# Side-chain replacements in a minibinder against a GAF domain-containing protein

The target was a GAF domain-containing protein, with the sequence: MVKQVERLVETGNSRPAVLEQVCRLLHEAVDYYDWVGFYLVHPERERELVLGPYVGDPTEHTRIPFGRGICGQAAERGETFVVQDVSREQNYLACSLAVKSEIVVPIFKDGRIVGELDIDSHRLSPFTEADREYLERICELQGRLF

The starting design was a 74-residue minibinder: QDFYSEEERELFRAIDRYADEVRERMRKRKGGGKELYEEIKKEIKRFLKRYTKDYPLFYKPFYYYLLEIMKEFR

Computed backbone of the complex, before any changes:
């Protein structure tokens, strides 16, 4: 997984193309990654996330301010959020009734947040420490695209 | 300094300008009915097909962004 993402980053393809390839790779490799996408920090509104490439069902959350929902909180704090059961979250932006859990991993360039990887699952408590660790490594590699 | 190319920044600027145009058309055409709503959707699709030709992966995110704007006006 991590080595495959490293190769994708090294291909010289455009940032959007690499991000989509990572979405497809993750979505295909892990059966409980039901939606895989990226949010990017708006280049001129630095506290707004813009939906970028993704694999899965459409979402209405195409623009998310920092602090709102799981994605907005991860951006605000600059931290990975592992939410094993979204029904227990007060500050959660619902996409569909099928989504049970969410992990959001920020992407940094030169110490500044530039985007984040967002993964939804239809399973409760599916994300392990191993998941978090390799997703954080993958997002570290993706900082090179910025 | 700037993590985005000027081309990418213009991509986001143009979609935001277009979103403002969609808002204004929806305000002026309030109560224009289903046929007019579908006409605006077709125009959006034509715009995005041209505009995201070199960035095809932004077609869907931008399309749904503009549709959410239209829902504010029914």
């Amino acid at each position: 997984m991590v080595k495959q993402v490293e190769r994708l980053v090294e291909t010289g393809n455009s940032r959007p193309a690499v991000l989509e390839q990572v979405c497809r790779l993750l979505h295909e490799a892990v059966d409980y990654y039901d939606w895989v996408g990226f949010y990017l920090v708006h280049p001129e509104r630095e506290r707004e996330l813009v939906l970028g490439p993704y694999v899965g069902d459409p979402t209405e959350h195409t623009r998310i301010p920092f602090g709102r929902g799981i994605c907005g909180q991860a951006a605000e704090r600059g931290e990975t959020f592992v939410v094993q059961d979204v029904s227990r979250e007060q500050n959660y932006l619902a996409c569909s009734l099928a989504v049970k859990s969410e992990i959001v991993v920020p992407i940094f360039k030169d110490g500044r947040i530039v985007g984040e990887l967002d993964i939804d699952s239809h399973r409760l408590s599916p994300f392990t420490e191993a998941d978090r660790e390799y997703l954080e490594r993958i997002c570290e590699l993706q900082g090179r695209l910025f | 300094q700037d993590f985005y190319s000027e081309e990418e920044r213009e991509l986001f600027r143009a979609i935001d300008r277009y979103a403002d145009e969609v808002r204004e058309r929806m305000r002026k055409r309030k109560g224009g009915g289903k046929e007019l709503y579908e006409e605006i959707k077709k125009e959006i699709k034509r715009f995005l097909k041209r505009y995201t030709k070199d960035y095809p992966l932004f077609y869907k995110p931008f399309y749904y962004y503009l549709l959410e704007i239209m829902k504010e006006f029914r």

All structures and changes in binding described here were computed with a structure prediction model, and none was measured.

## The binder's N-terminal loop and helix 3

The first candidate, Y4L/F58M, was predicted to bind more weakly than the starting design. It altered the binder's N-terminal loop and helix 3 together, and since neither sequence could be placed reliably on the target, contacts could not explain the difference. The starting design remained the parent sequence, the best so far and the basis for further replacements.

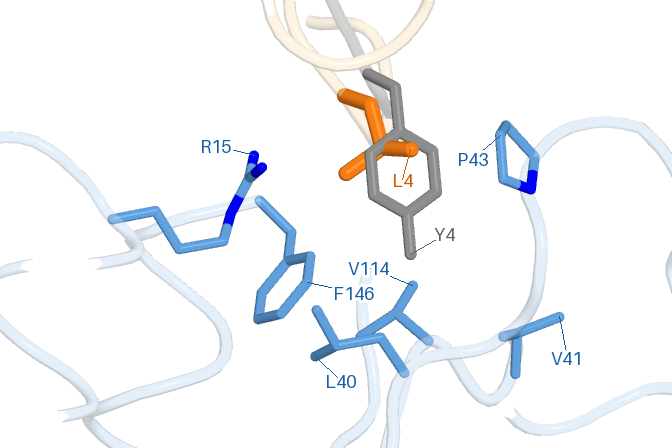
Y4L near target Arg15, Pro43 and Phe146, with the old side chain in gray, the new one in orange and target residues in blue. Only one of the repeated predictions is pictured each time, with dashes for its possible hydrogen bonds; some don't hold up in repeat predictions, and the text doesn't count them.

Y64A, in helix 3, outperformed the parent sequence in silico and took its place. The binder now adopted a defined pose, in which Ala64 only grazed the target's Thr59 and Thr62. With so little contact from the alanine, the benefit probably came from removing a ring that had obstructed docking.

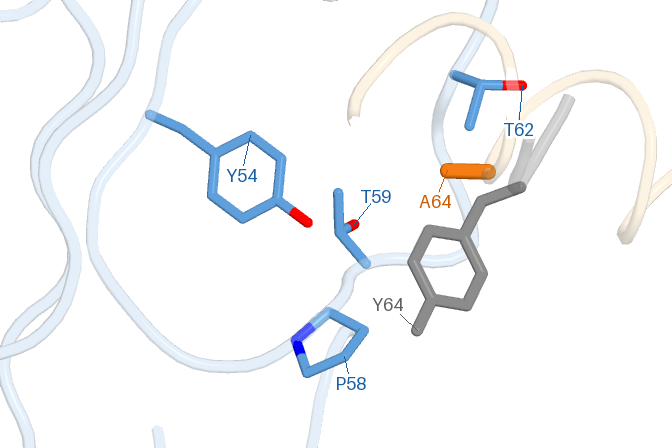
Y64A beside target Thr59 and Thr62.

At the neighbouring position, Y65F left the modelled interaction essentially unchanged and was not retained. Both rings lay against target Thr62 and Arg63, which suggested that the hydroxyl contributed little.

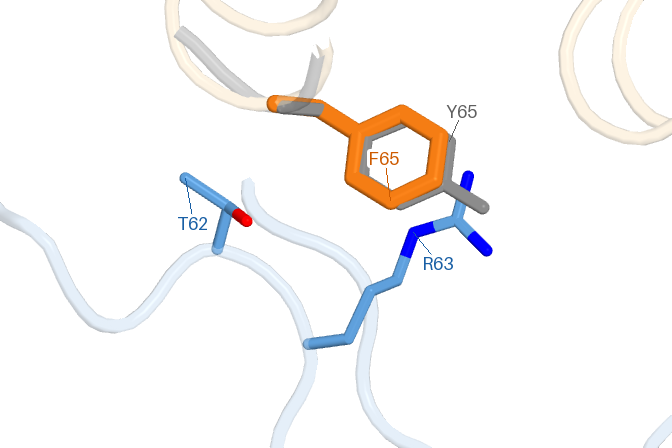
Y65F with target Thr62 and Arg63.

## Aromatic contacts around target Pro43

F12Y/F58L brought a predicted gain and became the parent sequence. In helix 1, Tyr12 kept the contacts with target Pro43 and Val50 but left His42, while in helix 3, Leu58 kept target Pro16 but left Leu40. Elsewhere, binder Tyr4 reached target Phe146, and binder Glu68 exchanged an unfavorable proximity to target Glu60 for hydrogen bonds to Thr62. The binder may have seated better overall, but neither replacement could be credited alone.

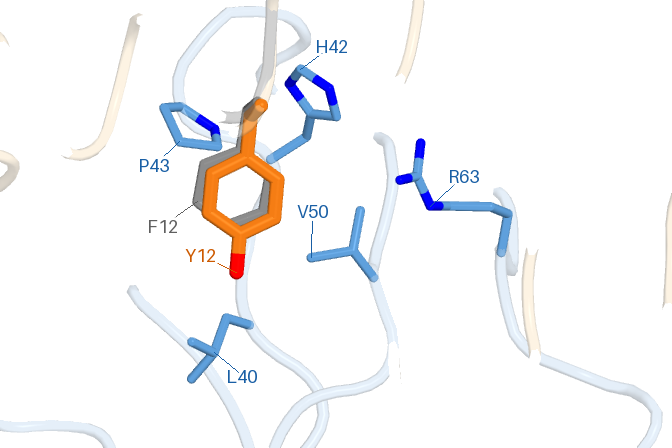
F12Y among target His42, Pro43 and Val50.

Y4F made no appreciable difference in silico and was set aside. Phenylalanine preserved the packing against target Arg15, Pro43 and Phe146, but could not form tyrosine's hydrogen bond to the Val41 backbone. Binder Glu68 also lost its hold on target Thr62. Neither polar link therefore seemed essential, whereas the ring might be.

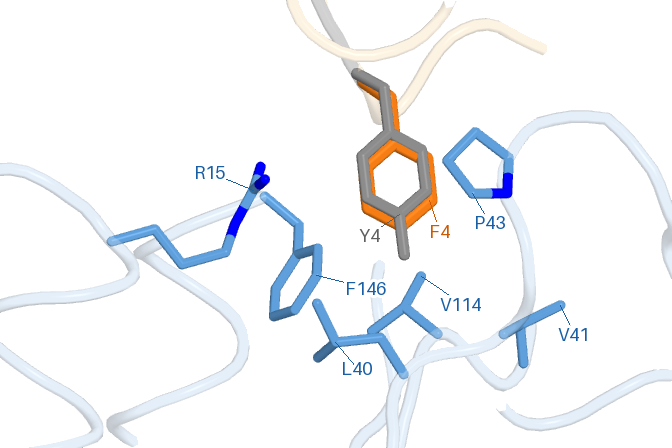
Y4F with target Arg15, Val41, Pro43 and Phe146.

With Y4K/E68Q, the modelled interaction became much weaker, and the candidate was rejected. No reliable pose remained. Lysine put a flexible, positive side chain where a ring had rested on target Arg15, a plausible cause, although the simultaneous removal of the binder's charge at position 68 prevented a firm attribution.

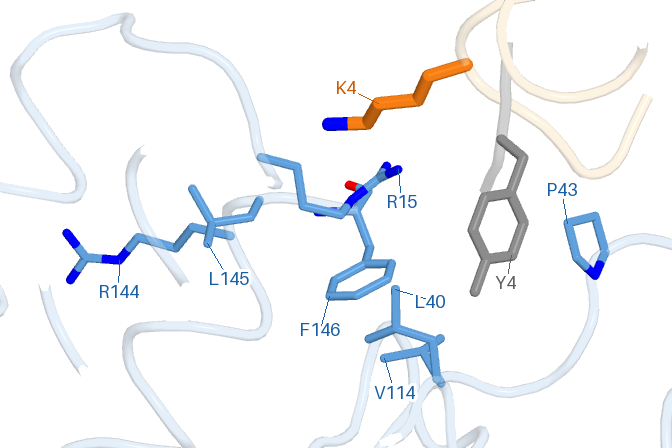
Y4K, with the variant laid onto the earlier design's pose, near target Arg15, Pro43 and Phe146.

## The charged side of helix 1 and the middle of helix 3

The charge reversal R9E underperformed in silico and was discarded. Binder Arg9 had formed a salt bridge with target Glu44 and a hydrogen bond to the Pro43 backbone, whereas glutamate merely rested against Pro43. A carboxylate can fill neither role, so this acidic target loop appeared to favor a positive partner.

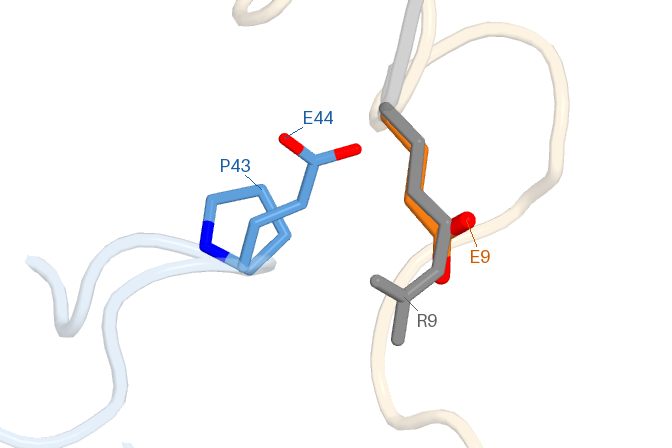
R9E facing target Pro43 and Glu44.

L57F/P61E, both in helix 3, was predicted to bind more weakly, leaving the parent sequence in place. Binder Leu57 had touched target Pro16, Ala17 and Glu20, but the larger phenylalanine reached only Pro16. Glu61 retained proline's contacts with target Leu51 and Gly52, though it brought a charge to a nonpolar patch. Either change could have been responsible.

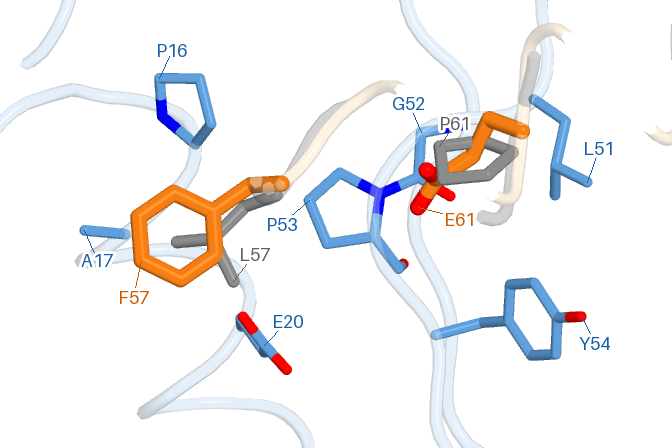
L57F/P61E with target Pro16, Ala17, Glu20, Leu51 and Gly52.

A predicted loss followed D16L, which was not kept. Binder Asp16 had made a hydrogen bond to target His42 and salt bridges to Arg45 and Arg63, and leucine offered only packing against His42 and Arg45. Binder Glu68 now paired with target Arg63, but binder Arg23 also came close to that positive charge. The basic cluster seemed to need an acid at position 16.

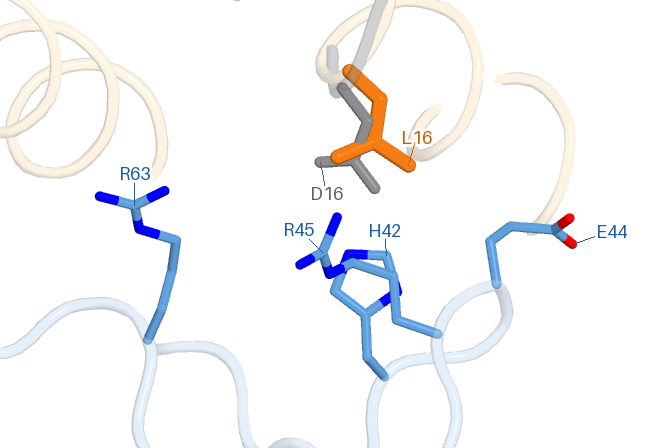
D16L beside target His42, Arg45 and Arg63.

E8D weakened the modelled interaction despite conserving the charge, and it too was dropped. The salt bridge to target Arg15 survived, but the backbone of binder Phe3 lost its hydrogen bond to that arginine, and binder Arg13 no longer packed against target Glu44. Binder Tyr4 did gain a bond to the target's Val114 backbone. The shorter acid may have maintained its ion pair at the expense of the surrounding geometry.

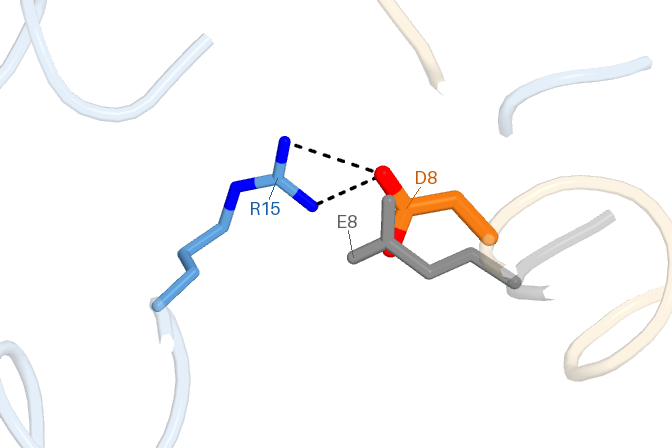
E8D and target Arg15.

## The binder's N-terminus and the patch at target Pro16

F3Q was predicted to bind more weakly and went no further. The binder's Phe3 ring had lain across target Lys109, Arg112 and Val114. Glutamine kept Val114 and the backbone hydrogen bond to Arg15, and it took up contact with Phe146 as binder Tyr4 lost it. However, it left both long basic side chains, which probably suited a flat aromatic partner better.

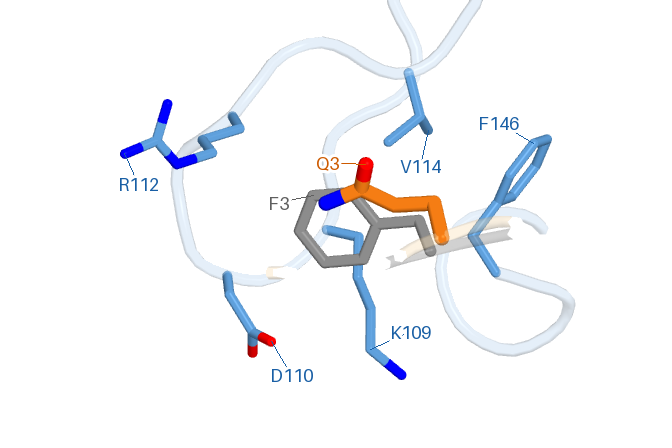
F3Q near target Lys109, Arg112, Val114 and Phe146.

The candidate L58V performed on a par with the parent sequence in silico and was not adopted. Valine packed against target Pro16 as leucine had, suggesting that either aliphatic side chain sufficed, even though binder Leu57 lost contact with target Glu20.

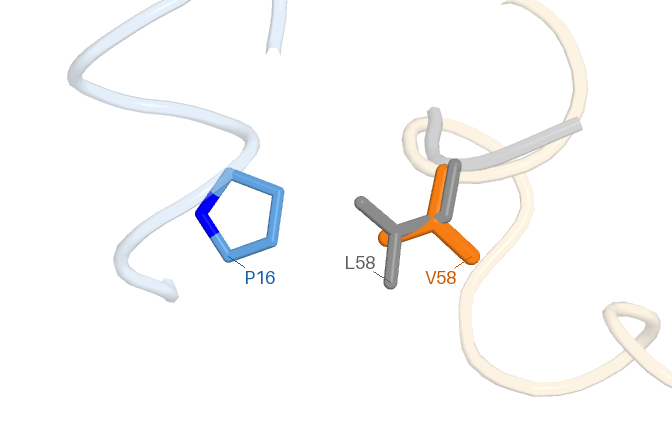
L58V against target Pro16.

Q1F produced a predicted loss, so glutamine stayed. Either residue only brushed target Arg112, and the added ring found no new partner. Meanwhile, binder Tyr4 lost its packing on target Arg15 and Phe146, and binder Leu58 left target Pro16, hinting at an unhelpful shift in the pose.

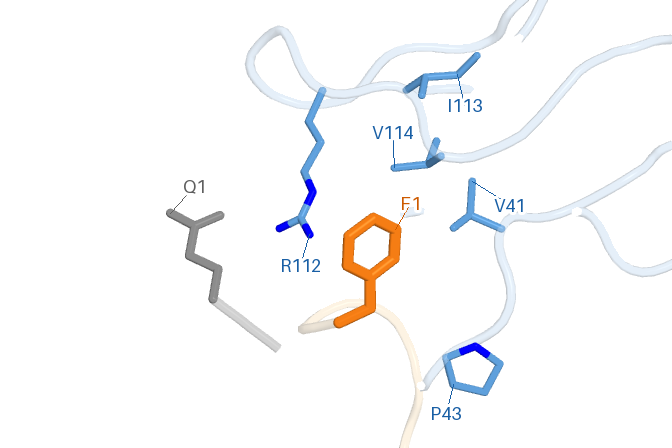
Q1F, with the old binder laid onto the new pose, near target Arg112 and Val114.

## Helix 3 along the target surface, and the site of binder Tyr4

The modelled interaction grew weaker with K60N, which was rejected. Binder Lys60 had packed along target Tyr54 and donated a hydrogen bond to its backbone. Asparagine scarcely reached that residue, so length was probably needed for both contacts.

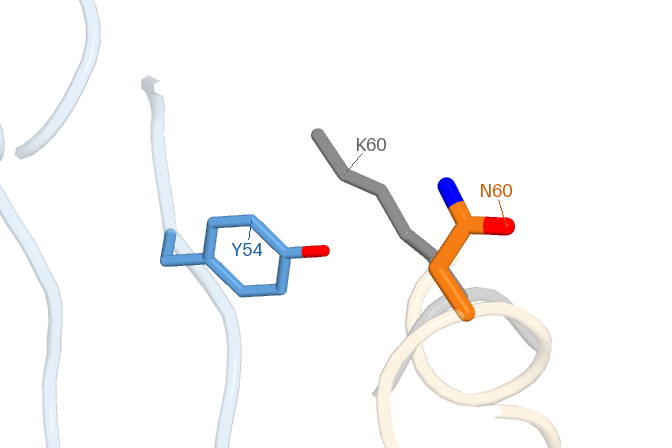
K60N beside target Tyr54.

Y4H underperformed the parent sequence in silico and was not carried forward. Histidine still touched target Pro43 and Phe146, but it traded packing on Arg15 for a hydrogen bond and lost the link to Val41. Because phenylalanine had tolerated losing that link, the smaller, more polar ring was the likelier explanation.

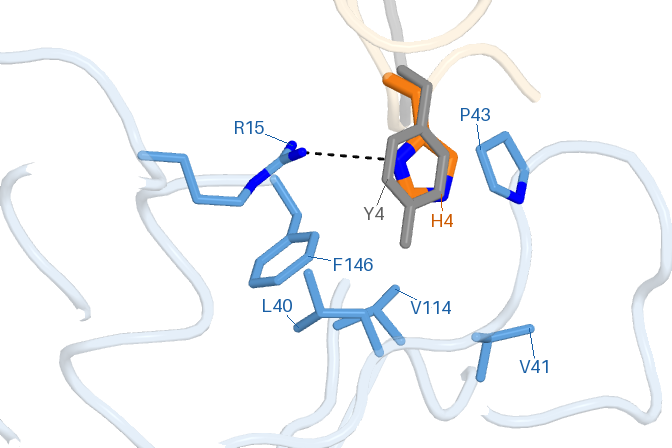
Y4H with target Arg15, Val41, Pro43 and Phe146.

For E68L the result was a predicted loss, and glutamate was retained. Leucine packed against target Glu60 but gave up all contact with Thr62, including the hydrogen bonds. Those bonds had also vanished without penalty in Y4F and L58V, so the cost may instead have come from placing a hydrophobic residue against a polar loop.

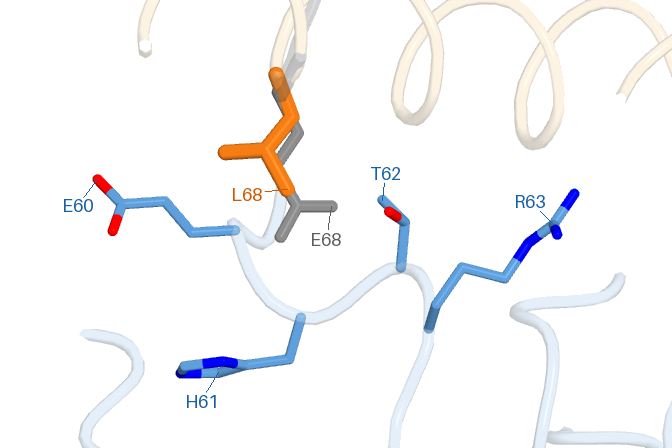
E68L near target Glu60 and Thr62.

P61F was predicted to bind much more weakly and was abandoned. Binder Pro61 had fitted against Leu51 and Gly52 of a target strand, whereas phenylalanine lost Leu51 and extended over Gly52, Pro53 and Tyr54. Glycine lets a partner approach closely, and the bulky ring probably held helix 3 away. A compact residue here would also be consistent with the L57F/P61E result.

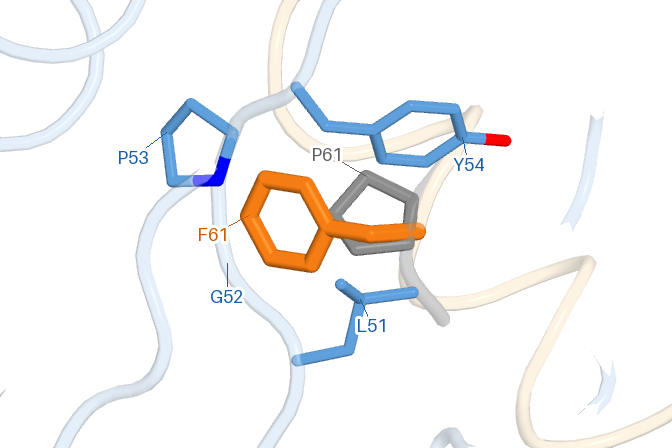
P61F along target Leu51, Gly52, Pro53 and Tyr54.

Y4I caused a large predicted loss and was discarded. The model no longer found a dependable pose, so no new contacts could be read. A branched aliphatic side chain apparently could not substitute for the ring between target Arg15, Pro43 and Phe146, in keeping with the earlier candidates carrying leucine or lysine here.

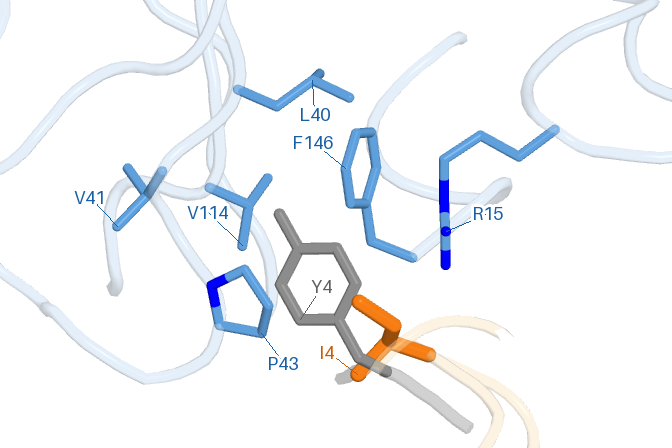
Y4I near target Arg15, Pro43 and Phe146.

With L57A, the modelled interaction became much stronger, and this candidate succeeded the parent sequence. Alanine still touched target Pro16 and Glu20, giving up only Ala17, while binder Tyr55 newly packed against target Ser14. Trimming the side chain probably let the binder settle closer to the target helix, an interpretation that also fitted the weaker candidate containing Phe57.

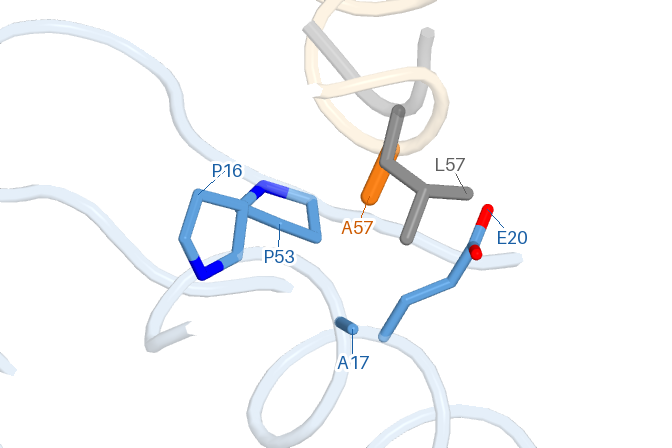
L57A against target Pro16, Ala17 and Glu20.

## What the target favors in a binder

The best design combined Y64A, F12Y/F58L and L57A. It had a confidently modelled interface and was predicted to bind far more tightly than the starting design.

Its sequence was: QDFYSEEERELYRAIDRYADEVRERMRKRKGGGKELYEEIKKEIKRFLKRYTKDYPALYKPFYAYLLEIMKEFR

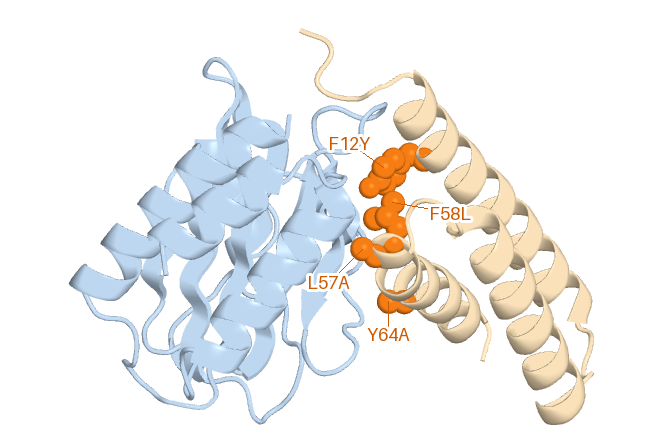
The whole final complex, with the target in pale blue, the binder in pale orange and the side chains that differ from the start as orange spheres.

In the binder's N-terminal loop, the predictions favored an aromatic residue at position 3, over target Lys109, Arg112 and Val114, and tyrosine or phenylalanine at position 4, against target Arg15 and Pro43. In helix 1, they favored complementary charges: Glu8 for target Arg15, Arg9 for target Glu44, and Asp16 for target Arg45 and Arg63. Binder Tyr12 covered target Pro43 and Val50, although its contribution was never isolated.

Along helix 3, the predictions favored small residues at binder positions 57, 61 and 64, and accepted leucine or valine at 58 and tyrosine or phenylalanine at 65. They also preferred the long Lys60 against target Tyr54 and the polar Glu68 beside target Thr62. The changes to avoid, by these predictions, were removing the loop's rings or adding one at position 1, shortening, neutralizing or reversing the charged partners, and adding bulk where helix 3 lay close to the target.